Side-chain edits in a nanobody against Propionivibrio hemerythrin

Target sequence: MDSDSVRPYVWRTDFELGIPLIDDQHRVLVKMINEAHHRLNGDPSAAEVSEIVNGLLSYADYHFETEERYAVEYGYDRAHGVAYAEHISEHRAFARDVADVARRLAAGERVETPALLTYLRRWLTDHILELDRRIGDFAGALD

Starting nanobody sequence: DVQLVESGGGLVQPGGSLRLSCAASESSISDLALAWYRQGPGEQRELVAVISSNGNLFYADSVKGRFTISRDNAKNMVYLLMSNLRPEDTAVYYCNRLLYVPWGQGTQVTVSS

In silico complex, binder last:
């Protein structure tokens, strides 16, 4: 049994990048995933799933804009252009892939809610620890 | 609508390797996020691996480092290479669009006791 879909998504100390606004936005995303877990625990209506998916996508887009702006302000894009391009590509792929789920919901299709929660949790964890950490490390080395 | 058919399952000893295939037809998979899922005896179906529309890879913790998902858009194929197999990997494996509900028949993987 995969326990990711049945356990609370808990803030971890190794999520801390040291960039207060980004760290706060990551905390919001963790809370949103936990709330989604709670609300989708039963047999949610298509409208409930759609509301949750669209809300997460909307906040994620806002957060991605903030991250991308901070990376440029720190000079990460100029110092590590390949890594920055990879980071942007991951943001765009997430948005595209989740928007596809939203389109399917709007068309009346059902989604696998335990798999949705596992995917969101796994995506955010890997994104923070692998890609966002690079920005945090870069910013911490300035001065 | 894209149609996906899994194959490549079988009986394998612990520590062994196996490659699962997923053949797509009716439509191209080029713009789709695709995933492998599995369902063990008496268990709920779980997400195992995802390959995003952009080629980014995600894995469940239980298989990270042992399984590799890949795609060949030109052949309209998705693969799951499974290494260092364990008895708890025994399951029916399904290939599908990310989070899509209608499921195919799947392909059985049994890691020998």
């Amino acid at each position: 049994m995969d326990s990711d879909s049945v356990r609370p998504y808990v803030w971890r100390t190794d999520f801390e990048l040291g960039i207060p606004l980004i760290d706060d936005q990551h905390r919001v995303l963790v809370k949103m995933i936990n709330e989604a877990h709670h609300r989708l625990n039963g047999d949610p209506s298509a409208a409930e799933v759609s509301e949750i998916v669209n809300g997460l996508l909307s906040y994620a887009d806002y957060h991605f804009e903030t991250e991308e702006r901070y990376a440029v302000e720190y000079g990460y894009d100029r110092a590590h252009g390949v890594a920055y391009a990879e980071h942007i590509s991951e943001h765009r792929a997430f948005a595209r892939d989740v928007a596809d789920v939203a389109r399917r919901l709007a068309a009346g299709e059902r989604v696998e809610t335990p798999a949705l929660l596992t995917y969101l949790r796994r995506w955010l964890t890997d994104h923070i620890l692998e890609l966002d950490r690079r920005i945090g490390d870069f910013a911490g080395a300035l001065d | 609508d894209v149609q996906l058919v899994e194959s490549g399952g079988g009986l394998v000893q612990p520590g062994g390797s196996l490659r699962l295939s997923c053949a797509a037809s009716e439509s191209s998979i080029s713009d789709l996020a695709l995933a492998w899922y599995r369902q063990g005896p008496g268990e709920q179906r779980e997400l195992v691996a995802v390959i995003s529309s952009n080629g980014n890879l995600f894995y469940a913790d239980s298989v990270k480092g042992r399984f590799t998902i890949s795609r060949d858009n030109a052949k309209n194929m998705v693969y799951l290479l499974m290494s260092n197999l364990r008895p708890e990997d025994t399951a029916v494996y399904y290939c599908n669009r990310l989070l899509y509900v209608p499921w195919g028949q799947g392909t059985q993987v049994t890691v020998s006791s």

The site on this hemerythrin spans helical residues from S89 to R104 and from P114 to D126, along with the loop from E109 to E112 between them. The nanobody meets it with its three CDR loops and part of its framework. Residues are numbered sequentially along each chain, without an antibody numbering scheme. All structures and binding changes here are computed by a model, not measured. Each variant carries one nanobody edit and is compared with the current lead, initially the starting design.

The first variant, R97Y in CDR3, has lower predicted affinity. Nanobody R97 forms a salt bridge with target D100 while lying near the like charge of target R104. Tyrosine replaces this flexible, charged chain with a rigid ring, and the model no longer places the nanobody with confidence.

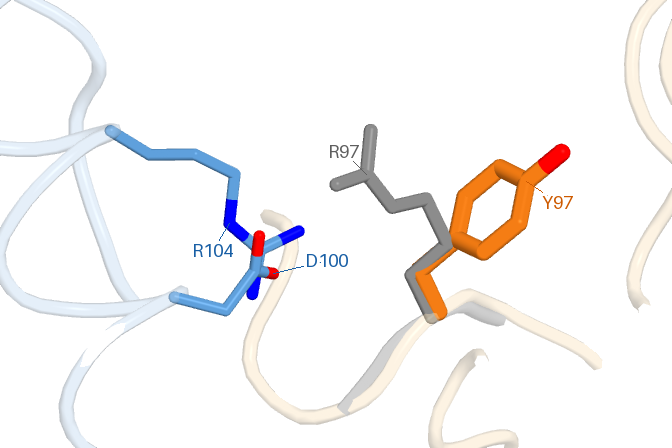
R97Y beside target D100 and R104, with the old side chain gray, the new one orange and target residues blue. Each close-up shows one of several predicted models, with close polar atoms joined by dashes; some don't hold up in repeat predictions, and the text doesn't count them.

S53A, in CDR2, is predicted to diminish binding. The serine hydrogen-bonds to target R96 and D97, and its backbone also bonds to D97. The alanine variant has no reliable pose, which suggests that the lost hydroxyl helps anchor the loop on this charged stretch of helix.

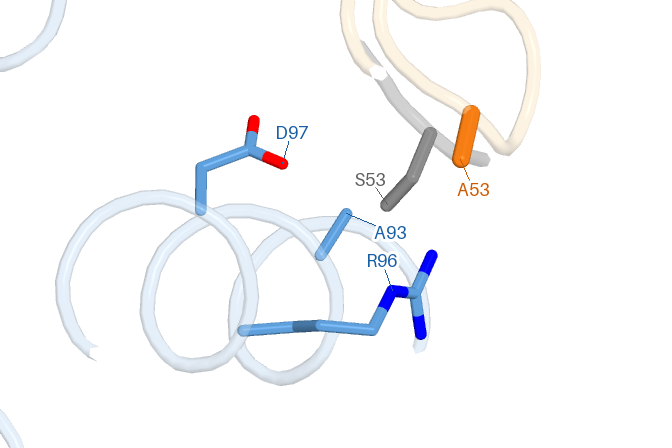
S53A with target A93, R96 and D97.

With L98S, in CDR3, predicted affinity is lower. The leucine rests against target Y119, and its backbone hydrogen-bonds to target R104. A small, polar serine probably cannot cover the aromatic ring as well, though the modelled complex is too uncertain to show this.

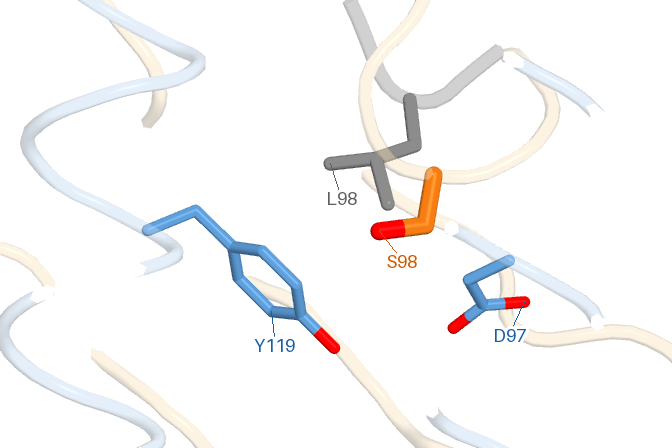
L98S with target D97 and Y119.

V101L, also in CDR3, leaves predicted affinity about the same. The valine touches target R110 and V111, and the longer leucine reaches E112 as well. Elsewhere, nanobody F58 gains target R122 but loses W123, L47 loses target Y119, and S53 loses its backbone bond to target D97. These changes may offset one another, and the edit is not kept.

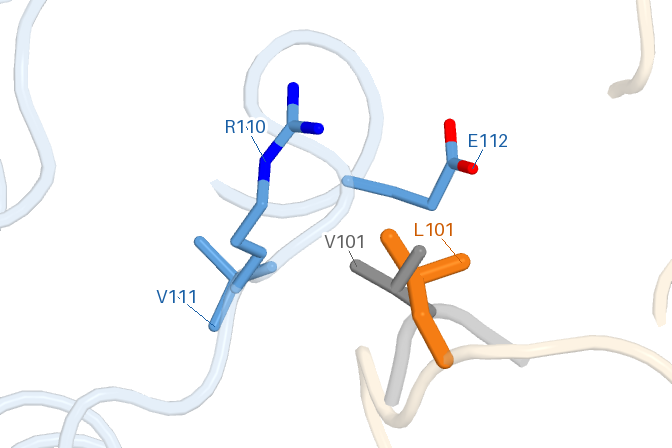
V101L with target R110, V111 and E112.

L99H is predicted to weaken binding. Nanobody L99, in CDR3, sits against a hydrophobic patch of target V101, A115 and L116, and makes a backbone-to-backbone hydrogen bond with target E112. Histidine yields no trustworthy pose, plausibly because a flat, polar ring fits this aliphatic patch poorly.

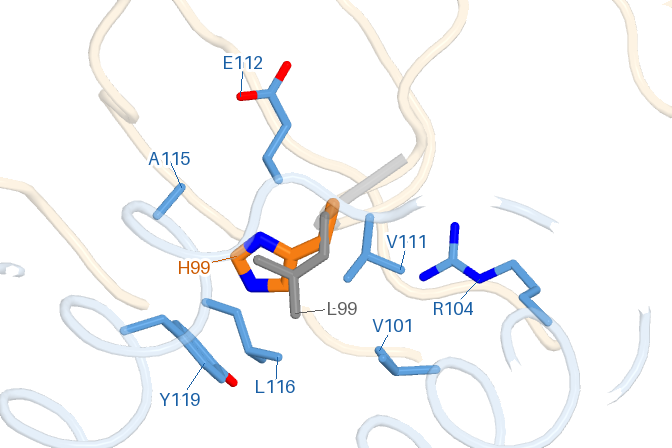
L99H with target V101, R104, V111, E112, A115, L116 and Y119.

Predicted affinity is lower for A33H, in CDR1. The alanine's methyl group lies directly against target D97, the residue that nanobody S53 bonds to. The variant's placement is uncertain, but a likely explanation is that a ring crowds this close approach.

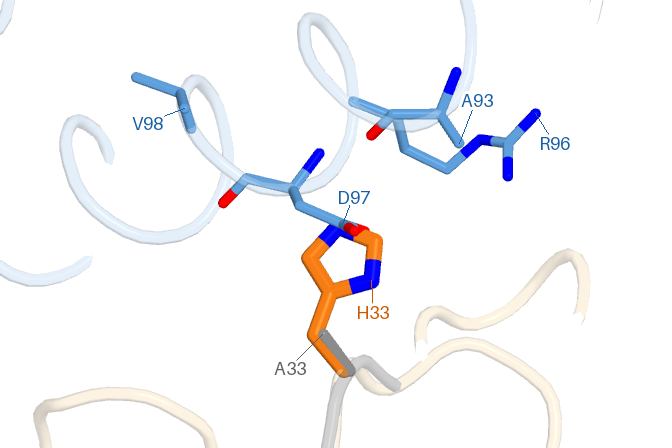
A33H laid onto the earlier design's pose, with target A93, R96, D97 and V98.

R97L makes little difference to predicted binding. Leucine gives up the salt bridge to target D100 and only grazes R104, but it also removes the like-charge pairing there. Meanwhile nanobody L47 reaches target A115, nanobody Y100 hydrogen-bonds to target E109, and nanobody W103 no longer rests on target E112. The salt bridge thus appears dispensable in this variant, although the current lead keeps its arginine.

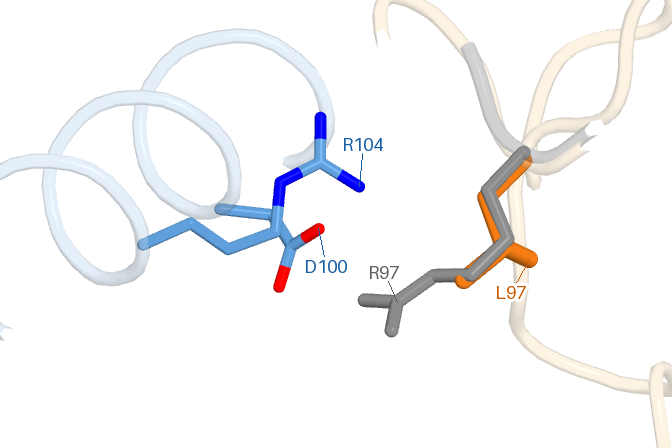
R97L with target D100 and R104.

R97S is predicted to diminish binding. Serine has neither the charge nor the reach to replace the bridge to target D100, and no dependable pose emerges. Since leucine manages without that bridge, the loss of aliphatic bulk may matter here.

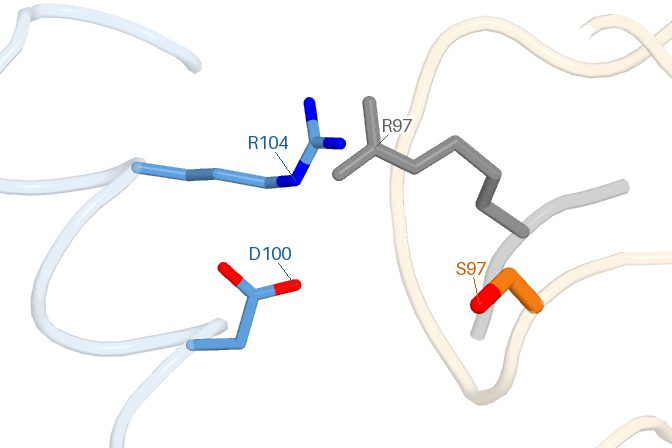
R97S with target D100 and R104.

For R97N, predicted affinity is again lower, and the binding geometry beside target D100 and R104 is unresolved. Asparagine is close to leucine in size but polar. The comparison suggests that this position values the hydrocarbon character shared by leucine and the stem of arginine.

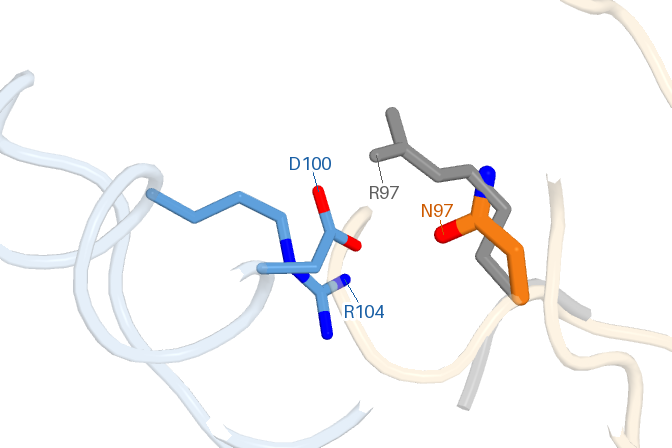
R97N laid onto the earlier design's pose, with target D100 and R104.

L98E lowers predicted affinity. It puts a carboxylate where leucine meets target Y119, in a neighborhood that includes the acidic target residues D97 and D100. Lost hydrophobic contact and charge repulsion are both possible causes, and the uncertain pose cannot separate them.

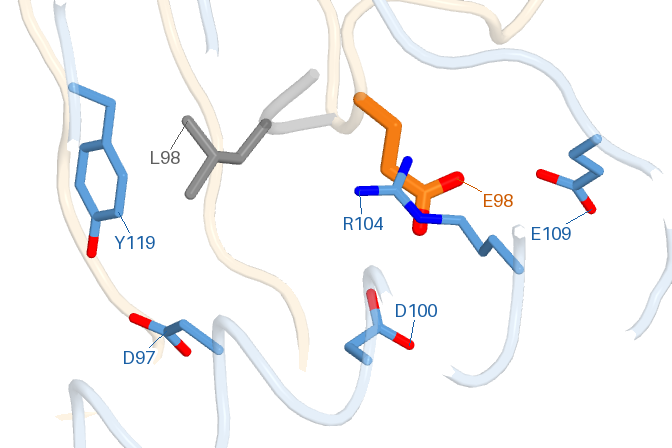
L98E laid onto the earlier design's pose, with target D97, D100, R104, E109 and Y119.

L98I is also predicted to diminish binding, and the model cannot settle the complex. Isoleucine is as hydrophobic as leucine but branches next to the backbone. Together with the serine and glutamate results, this suggests that the fit against target Y119 depends on leucine's particular shape.

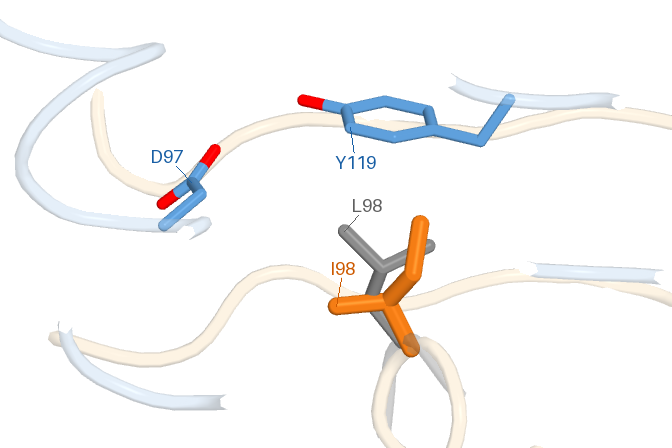
L98I with target D97 and Y119.

With V101N, predicted affinity is higher. Where valine simply touches target R110 and V111, asparagine hydrogen-bonds to the backbone of R110. Nanobody L99 also trades its backbone bond with target E112 for one with R104. Because the larger leucine brings no gain at this position, the target loop seems to reward a polar partner more than added bulk. This variant becomes the current lead.

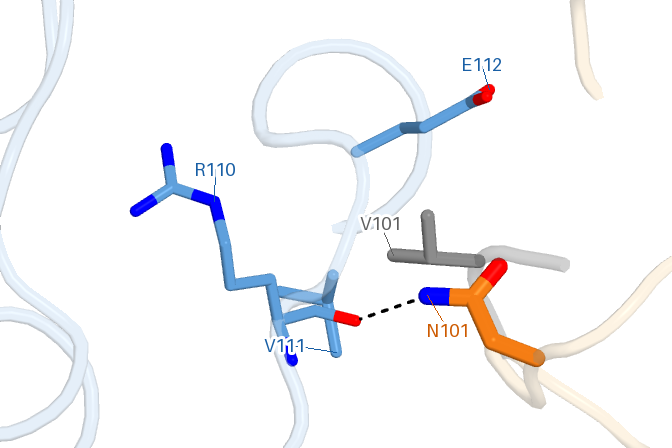
V101N with target R110, V111 and E112.

Y100K, in CDR3, is predicted to boost binding. The tyrosine lies against target R104, whereas lysine forms a salt bridge with target E109. Pairing a flexible positive side chain with this acidic loop residue appears to be worth more than the ring's contact. The current lead now carries V101N and Y100K.

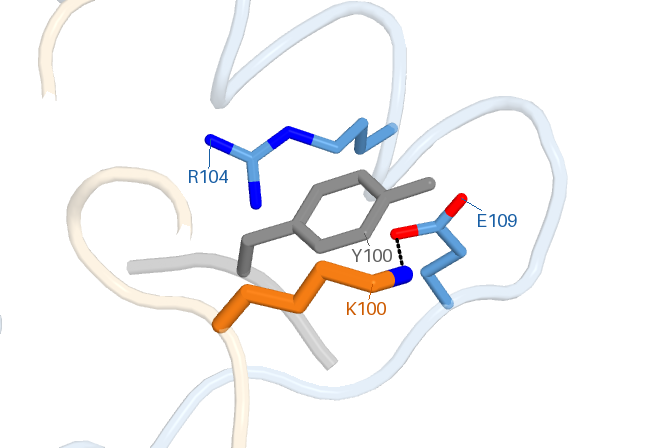
Y100K with target R104 and E109.

Against this lead, L99I has much lower predicted affinity. The leucine's contacts with target V101, A115 and L116 give way to a complex the model cannot define with confidence. Size and hydrophobicity are preserved, so the shifted branch point probably spoils the fit or disturbs the CDR3 backbone.

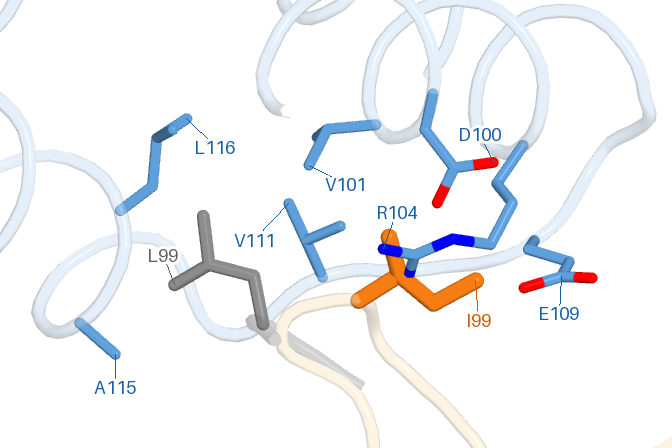
L99I laid onto the earlier design's pose, with target D100, V101, R104, E109, V111, A115 and L116.

R97A is predicted to diminish binding sharply. Trimming arginine to a methyl group removes both the bridge to target D100 and most of the aliphatic stem, and leaves the pose in doubt. Across the edits at this position, a substantial aliphatic chain seems to be tolerated, while small, short polar and aromatic replacements are not.

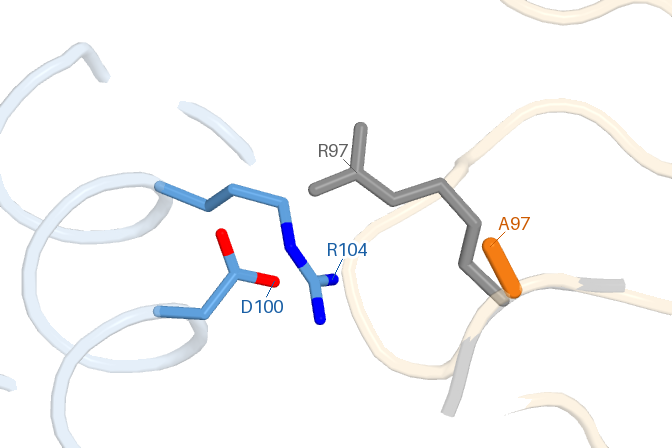
R97A laid onto the earlier design's pose, with target D100 and R104.

Predicted affinity is far lower with L99K, which also lacks a reliable pose. Lysine would bring a positive charge to the patch of target V101, A115 and L116, close to target R104. With histidine and isoleucine also disfavored, the patch appears to select for both leucine's nonpolar surface and its shape.

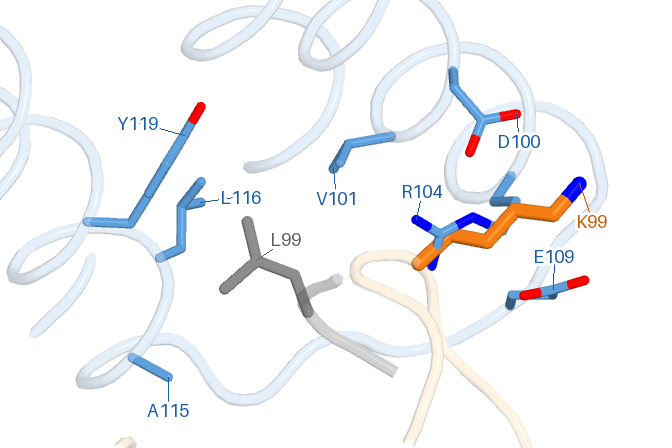
L99K laid onto the earlier design's pose, with target D100, V101, R104, E109, A115, L116 and Y119.

F58M, in CDR2, is predicted to boost binding greatly. In the current lead the phenylalanine touches only target W123, while methionine lies against Y119, R122 and W123. Nanobody L47 also gains contact with target T118. A flexible, sulfur-containing chain probably follows this uneven, aromatic surface better than a rigid ring does. The edit joins V101N and Y100K in the current lead.

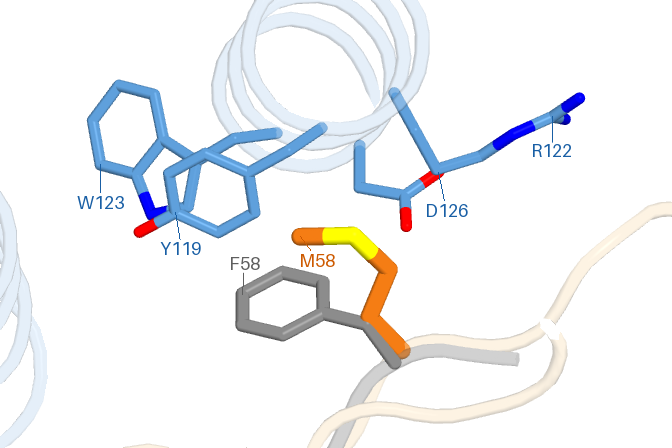
F58M with target Y119, R122, W123 and D126.

N54D, in CDR2, leaves predicted affinity essentially unchanged. Aspartate keeps the asparagine's hydrogen bond to target S89 and its contact with A93, while the bond to the target backbone moves from S89 to E90. Nanobody L47 gains target A115 and L99 gains target Y119, but W103 loses both its hydrogen bond and its packing with target E112. The exchange seems to balance, and the edit is not carried forward.

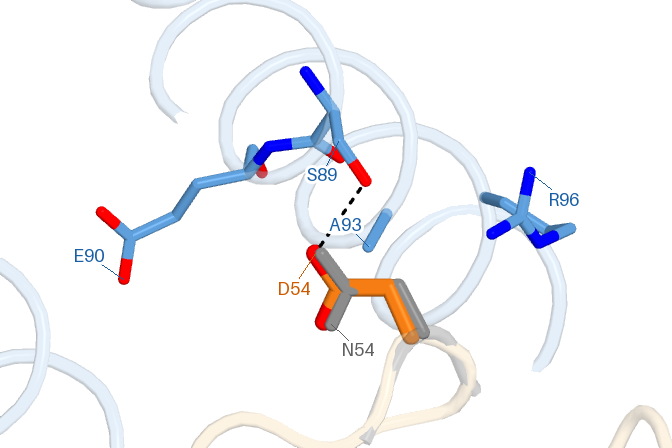
N54D with target S89, E90, A93 and R96.

The best design therefore combines F58M, Y100K and V101N. Its modelled interface is confident, and its predicted affinity is far higher than that of the starting nanobody.

Final nanobody sequence: DVQLVESGGGLVQPGGSLRLSCAASESSISDLALAWYRQGPGEQRELVAVISSNGNLMYADSVKGRFTISRDNAKNMVYLLMSNLRPEDTAVYYCNRLLKNPWGQGTQVTVSS

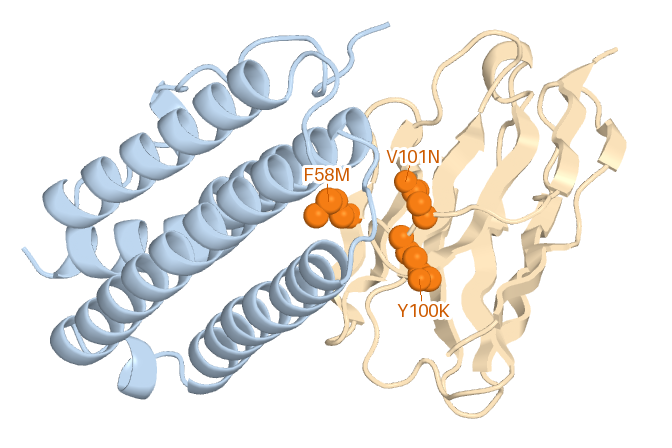
The final complex, with the target pale blue, the nanobody pale orange and side chains that differ from the start as orange spheres.

For this target, the predictions favor a hydrophobic center with closely fitted side chains. Nanobody L98 covers target Y119, L99 occupies the patch around target V101, A115 and L116, and a flexible methionine at 58 spans target Y119, R122 and W123. At the target loop, they favor polar partners: lysine at 100 for E109, and asparagine at 101 for the R110 backbone. Framework R45 and W103 also engage target E112, though neither is tested by an edit.

Beside target D97, the predictions favor a small residue at nanobody position 33 and a serine hydroxyl at 53. Position 54 accepts asparagine or aspartate, and position 97 accepts arginine or leucine. The changes they disfavor are a bulky ring at 33, loss of the hydroxyl at 53, small, short polar or aromatic residues at 97, and polar or charged residues, or even isoleucine, at 98 and 99.